The target is a DUF2384 domain-containing protein from Burkholderiales, possibly a single domain of a longer chain. Its site combines helical surface with loops, and the binder, a 66-residue minibinder, meets it with two helices.

Target sequence: MKKASTTSTSTTRLRTSNSPSAVDRPSPYASAAQTNALLAGSLDARMARLEANDMLSTDMAADLVGTTPVMINAWVAKGRAIGLTQARRGFKLPRWQFEPALWDALPKLSKALGTTEGWALLAFLETPSGALHGLTPRQAIEQGHLARVVEVAVAESY

Starting binder: MTDEEELRELIAEFRSKLRQMGKVLDKMEAKGKAPPEDVREYKNLYAKANTIANDILYVLRQMAAQ

The predicted pose of the binder on its target:
């Protein structure tokens, strides 16, 4: 189940931007239909993200970096690179991770977050943070603020 | 591999992640606290399990569309 990871491993911005009063809550338990709808929406969001213009196949990523597809797969398995998949349909890799600032940051972020799961790493990097004054971690790293982003990652790891 | 074979493998992987999550929860229960390293391990396993659950749903949709 790939979309529950956006609920579990990132500060879900939808839940964070929702500040509901406790007195107005409906039933505390989702029905089977509500649960299925949440899973389907998460699946559709992941499918859409894989089709975005910044996504490379493993062959395209290997060509860009000057390595082999086998090496790309090894990097994804170790969490050295972000590889995204839906079932076993091969990886798509965000092109921007290979820019020097982000490439150098990834091992530190994976360690700070305590995860090698690609969707969790992507969600962290792409979610605006109040601690970063509304920037995403990717944007903050591109602006030279890696140390602050690592602090945010450590705070989110628990 | 067939969709059925893929589904079987994904279910086994999902069950494995749930067992590992249970072991981490057992560690925290035994300690009577939630150290940051255990919470981080649990979150990592949860992220992986969520990905597998999405993969299962994807394969089920493919099979149902047949």

Every structure and binding outcome here is computed, not measured.

At the start, the binder's first helix offers glutamates to the target's loop arginines, R88 and R89. Its second helix runs from target Y158, past E117, to L43 and D44. Each mutant is built on the incumbent, the best design so far, and compared with it.

Adding E13L and Y46A to the binder should make predicted binding weaker. E13, on the first helix, forms a salt bridge with target R88 that leucine cannot make, while binder Y46 has no steady target contact. The mutant cannot be placed reliably, so the lost charge pair is only a plausible cause.

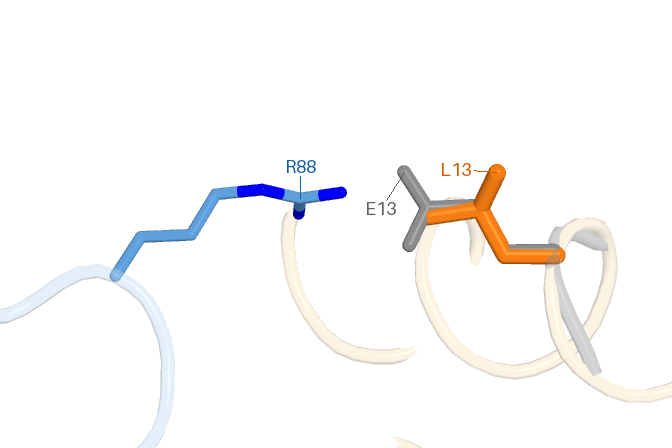
E13L near target R88, overlaid on the incumbent's pose, with the old side chain gray, the new one orange and target residues blue. Only one of the repeated predictions is pictured each time, with dashes for its possible hydrogen bonds; the text counts only contacts that most of the models share.

With E6M and L57I, predicted affinity falls. Binder E6 hydrogen-bonds to the backbone of target R88 and pairs with R89, and methionine lacks the carboxylate for this. Binder L57 rests against target L39 and L43, where isoleucine's earlier branching may fit less well. The mutant's position is uncertain, and either substitution could be responsible.

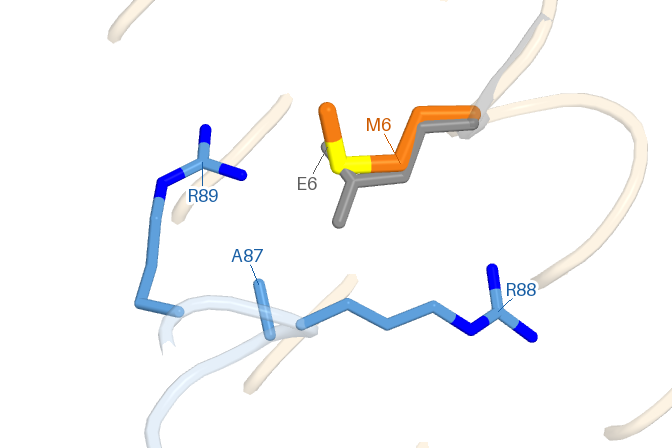
E6M overlaid on the incumbent's pose, with target A87, R88 and R89.

Set N54Y against the incumbent, and the predicted advantage goes to the mutant. The asparagine, on the second helix, hydrogen-bonds to the backbone of target L43 and touches R46. Tyrosine gives up that bond but lies against target S42, L43 and R46. The broader surface of a ring apparently more than compensates, even though binder L57 loses touch with target L43. N54Y is carried forward.

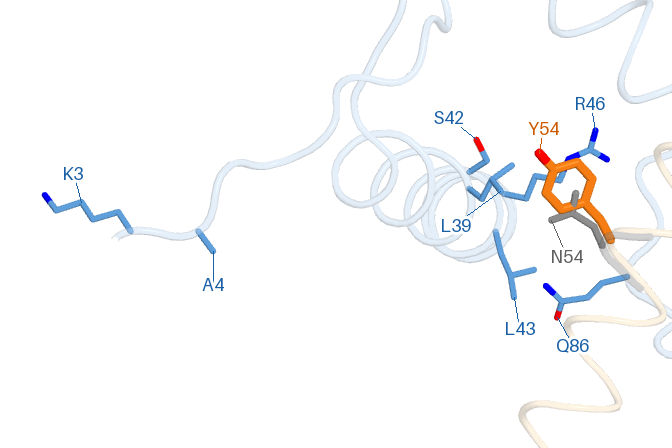
N54Y with target residues including S42, L43 and R46.

The P36W, V59Y mutant is predicted to bind much less strongly. Binder P36 sits against target Y158, and binder V59 only grazes target A87. Both substitutions add large rings at places that may lack room for them, though the model offers no dependable complex in which to check.

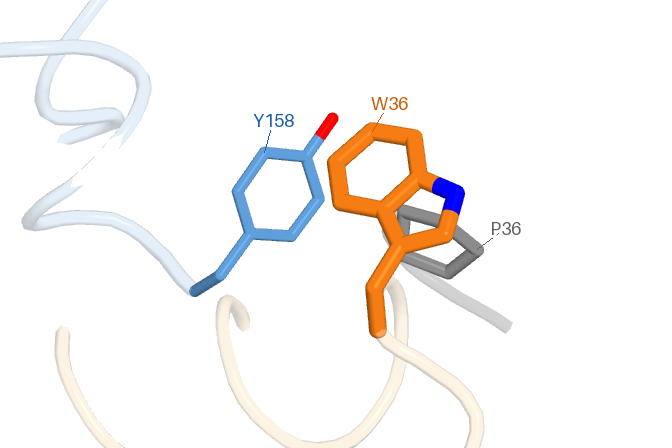
P36W beside target Y158.

Once K43D and Y54R are made, the modelled interaction is severely undermined. Binder K43 hydrogen-bonds to the backbone of target S157 and Y158, at the chain's end, where a short acid would be poorly suited. Arginine at 54 removes the ring and could put positive charge beside target R46. Both explanations are inferences, since no clear binding mode emerges.

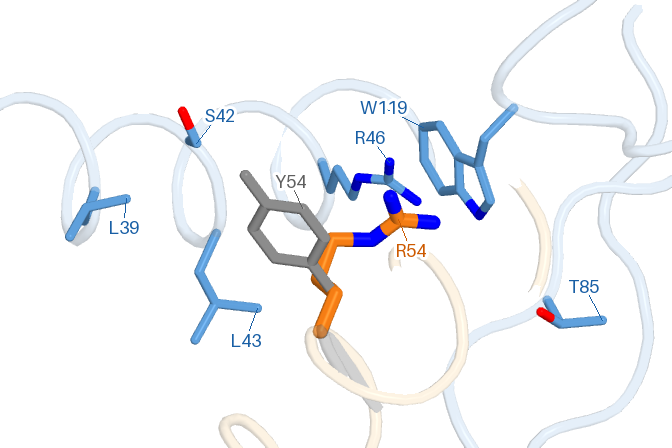
Y54R overlaid on the incumbent's pose, with target residues including S42, L43 and R46.

Per the model, E9D with Y58Q probably impairs recognition of the target. The shorter acid at binder position 9 keeps its salt bridge to target R88. At 58, tyrosine lies against target M47, Q86 and R89, whereas glutamine touches L43 and Q86 and hydrogen-bonds to the latter. Binder Y54 gains a hydrogen bond to target S42, but binder E6 loses its bridge to R89. The new polar bonds seem a poor exchange for the ring and the charge pair, though the two substitutions are not separated.

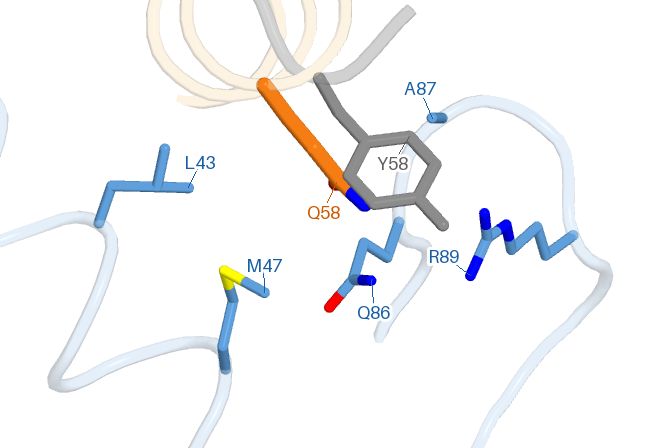
Y58Q among target L43, M47, Q86, A87 and R89.

Adding E6D and D55V is expected to make binding far weaker. Shortening binder E6 may pull its charge away from target R88 and R89. Binder D55, on the second helix, touches target A87 and hydrogen-bonds to its backbone, a bond valine's side chain cannot form. Both changes bear on the same loop, and the mutant finds no convincing placement.

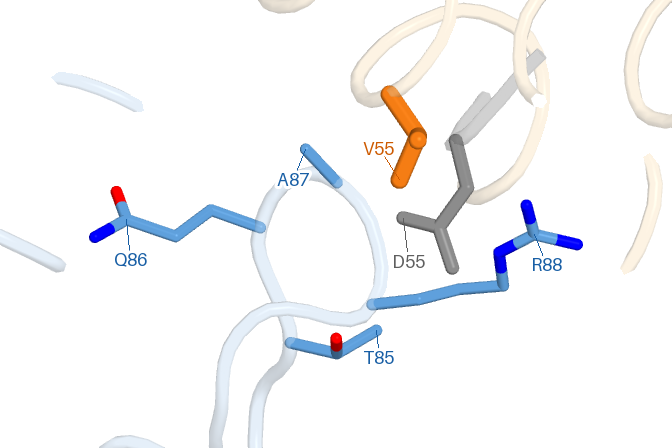
D55V beside target residues T85 to R88.

With K43M and D55N, affinity is expected to fall. Methionine lacks the amino group that binder K43 offers to the target backbone. Asparagine keeps the size of binder D55 but loses its charge, which may matter beside an arginine-bearing loop. The resulting arrangement is too uncertain to tell which change counts.

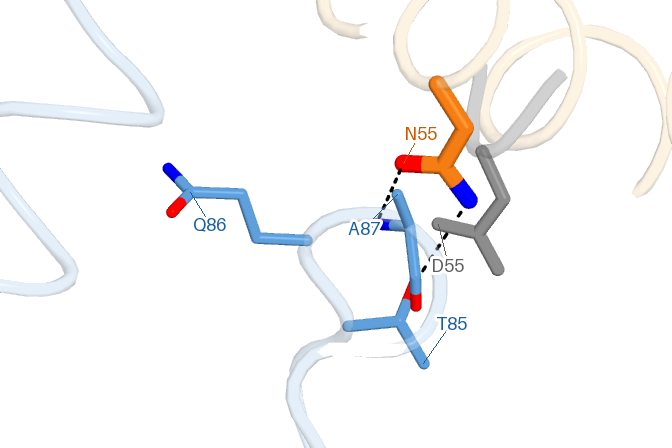
D55N beside target T85, Q86 and A87.

Comparing A47P plus Y58H with the incumbent gives the incumbent a large predicted advantage. Binder A47 touches target E117 from within the second helix, which proline is liable to distort. Histidine at 58 offers target M47, Q86 and R89 a smaller, more polar ring. No trustworthy complex is available to distinguish these effects.

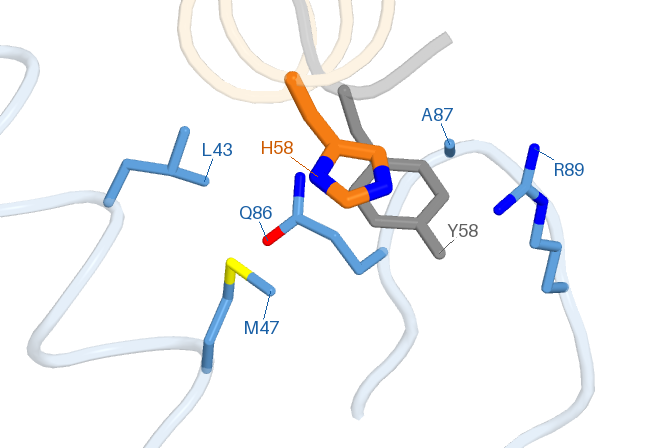
Y58H among target L43, M47, Q86, A87 and R89.

The D55K mutant is predicted to bind less strongly. Lysine touches target T85 in place of the aspartate's contacts with A87. Binder E6 also loses its bonds to target R88 and R89, and binder T51 leaves target W119. A long, positive side chain here appears to unsettle the fit beyond its own position.

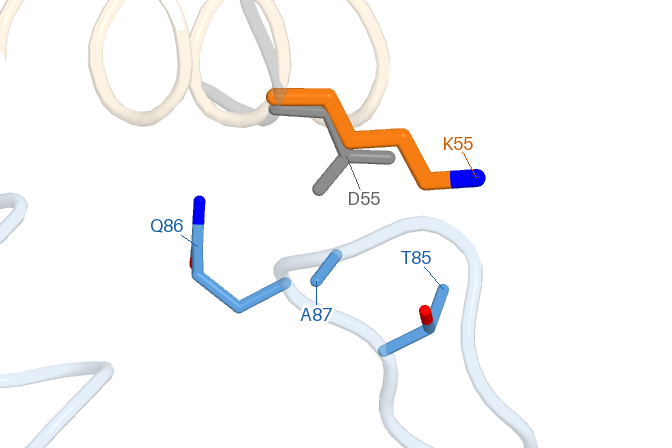
D55K beside target T85, Q86 and A87.

Once D55H is made, the predicted interaction is greatly weakened. Histidine can hydrogen-bond, yet this mutant has no well-defined position on the target. Together with the valine, asparagine and lysine mutants, it suggests that the backbone of target A87 is best met by a compact, negatively charged partner.

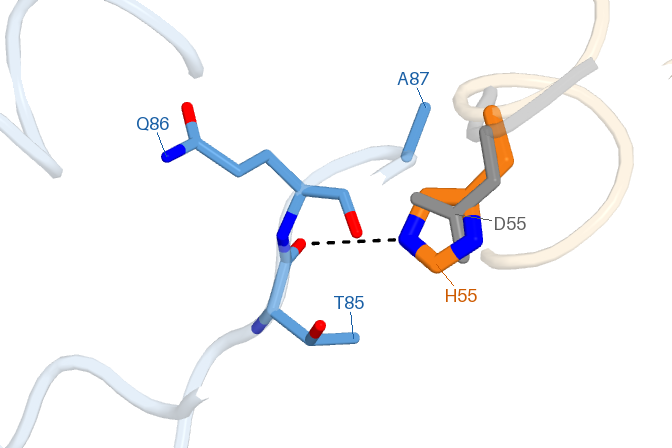
D55H beside target T85, Q86 and A87.

Per the model, K43W with Y58D probably impairs recognition severely. Tryptophan puts bulk where binder K43 reaches the backbone of the target's last residues, and aspartate removes the ring lying against target M47, Q86 and R89. The docking is unreliable, and the cost cannot be divided between them.

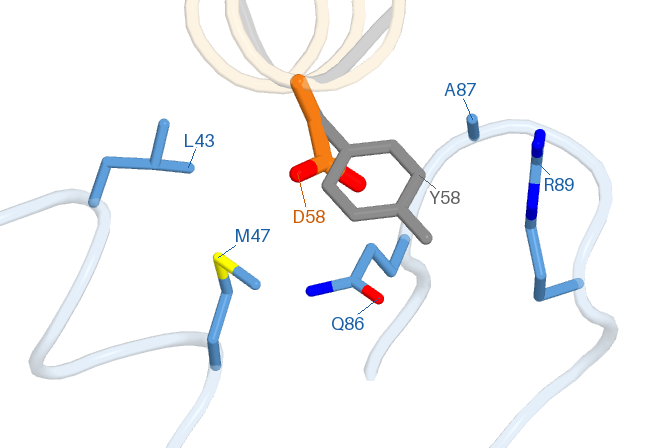
Y58D overlaid on the incumbent's pose, with target L43, M47, Q86, A87 and R89.

Adding Y58F should leave predicted binding about the same. Phenylalanine keeps the tyrosine's contacts with target M47, Q86 and R89 and also touches A87. The ring therefore seems to do the work, with little help from the hydroxyl. The incumbent retains Y58.

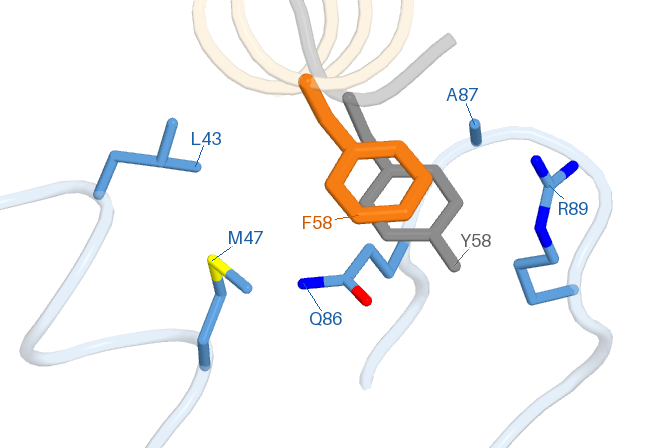
Y58F among target L43, M47, Q86, A87 and R89.

With L10F and K48I, predicted affinity rises sharply. On the first helix, L10 has no steady target contact, whereas phenylalanine reaches target A87 and R88. On the second, isoleucine touches target E117 as the lysine does, so that contact needs no positive charge. Elsewhere, binder R40 gains a hydrogen bond to target S157, while binder D55 and the backbone of Y54 gain bonds to target Q86. Binder E6 and K43 lose their bonds to the backbone of target R88 and Y158, respectively. Fuller coverage of the arginine-bearing loop is a plausible reason, but the credit belongs to the pair, and both are carried forward.

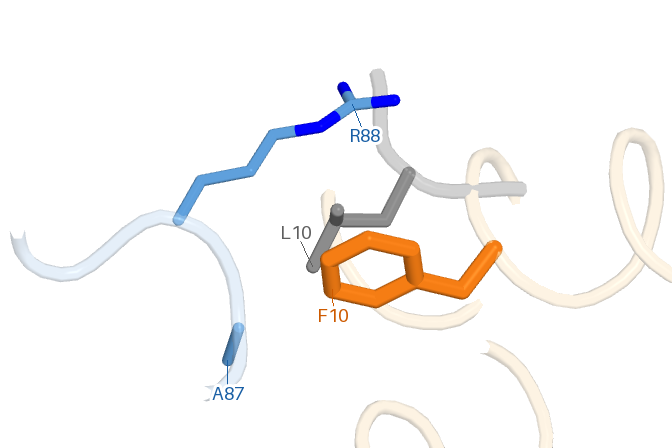
L10F beside target A87 and R88.

Set Y58D alone against this incumbent, and the predicted advantage lies heavily with the incumbent. Binder Y58 now spans target L43, M47, Q86, A87 and R89, and with aspartate there the model cannot settle on a complex. Although an arginine is nearby, this partly nonpolar patch seems to need a broad ring more than a complementary charge.

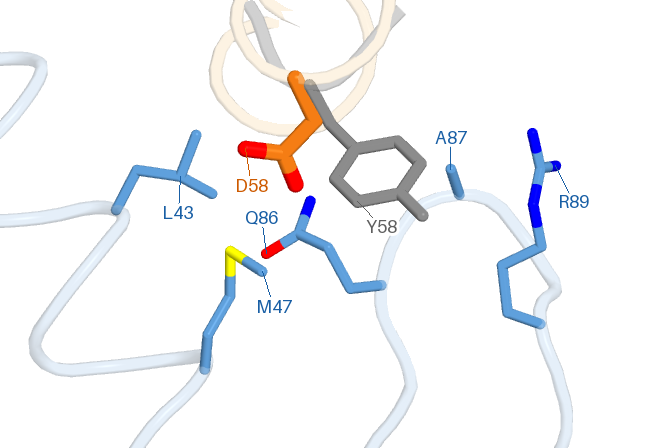
Y58D overlaid on the incumbent's pose, with target L43, M47, Q86, A87 and R89.

The R40K, A47R mutant is expected to bind less strongly. Lysine at binder position 40 still touches target G114 and S157, but loses the arginine's contact with L113 and its hydrogen bond to S157. Arginine at 47 trades alanine's contact with target E117 for T115, A120 and a hydrogen bond to the backbone of L113. Binder K43 gains contacts with target Y158, but binder I48 and T51 part from target E117 and W119, respectively. The long side chain may displace the middle of the helix, although R40K could also contribute.

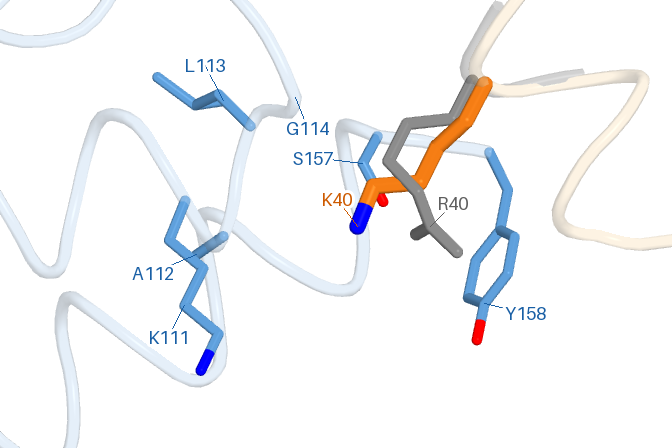
R40K with target residues including L113, G114 and S157.

The best design overall carries L10F, K48I and N54Y. It has a confidently modelled interface and is predicted to bind far better than the starting binder.

Final binder: MTDEEELREFIAEFRSKLRQMGKVLDKMEAKGKAPPEDVREYKNLYAIANTIAYDILYVLRQMAAQ

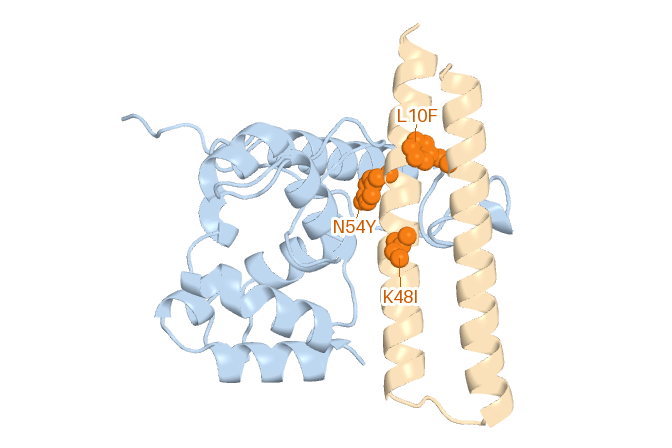
The final complex, with the target pale blue, the binder pale orange and the substituted side chains as orange spheres.

For this target, the predictions favor aromatic rings on the binder's second helix: tyrosine at 54 against target S42, L43 and R46, and tyrosine or phenylalanine at 58, between target M47 and the loop from Q86 to R89. They favor aspartate at 55, bonded to that loop, and the pairing of F10 with I48. The preferred design also keeps binder E6, E9 and E13 opposite the loop's arginines, R61 opposite target D44, R40 and K43 near the target's C-terminus, and a small residue at 47, though none of these is tested alone.

The clearest things to avoid are lysine or histidine at binder position 55 and aspartate at 58. Paired substitutions also caution against other polar replacements for the rings, added bulk at 36 and 59, and proline or arginine at 47.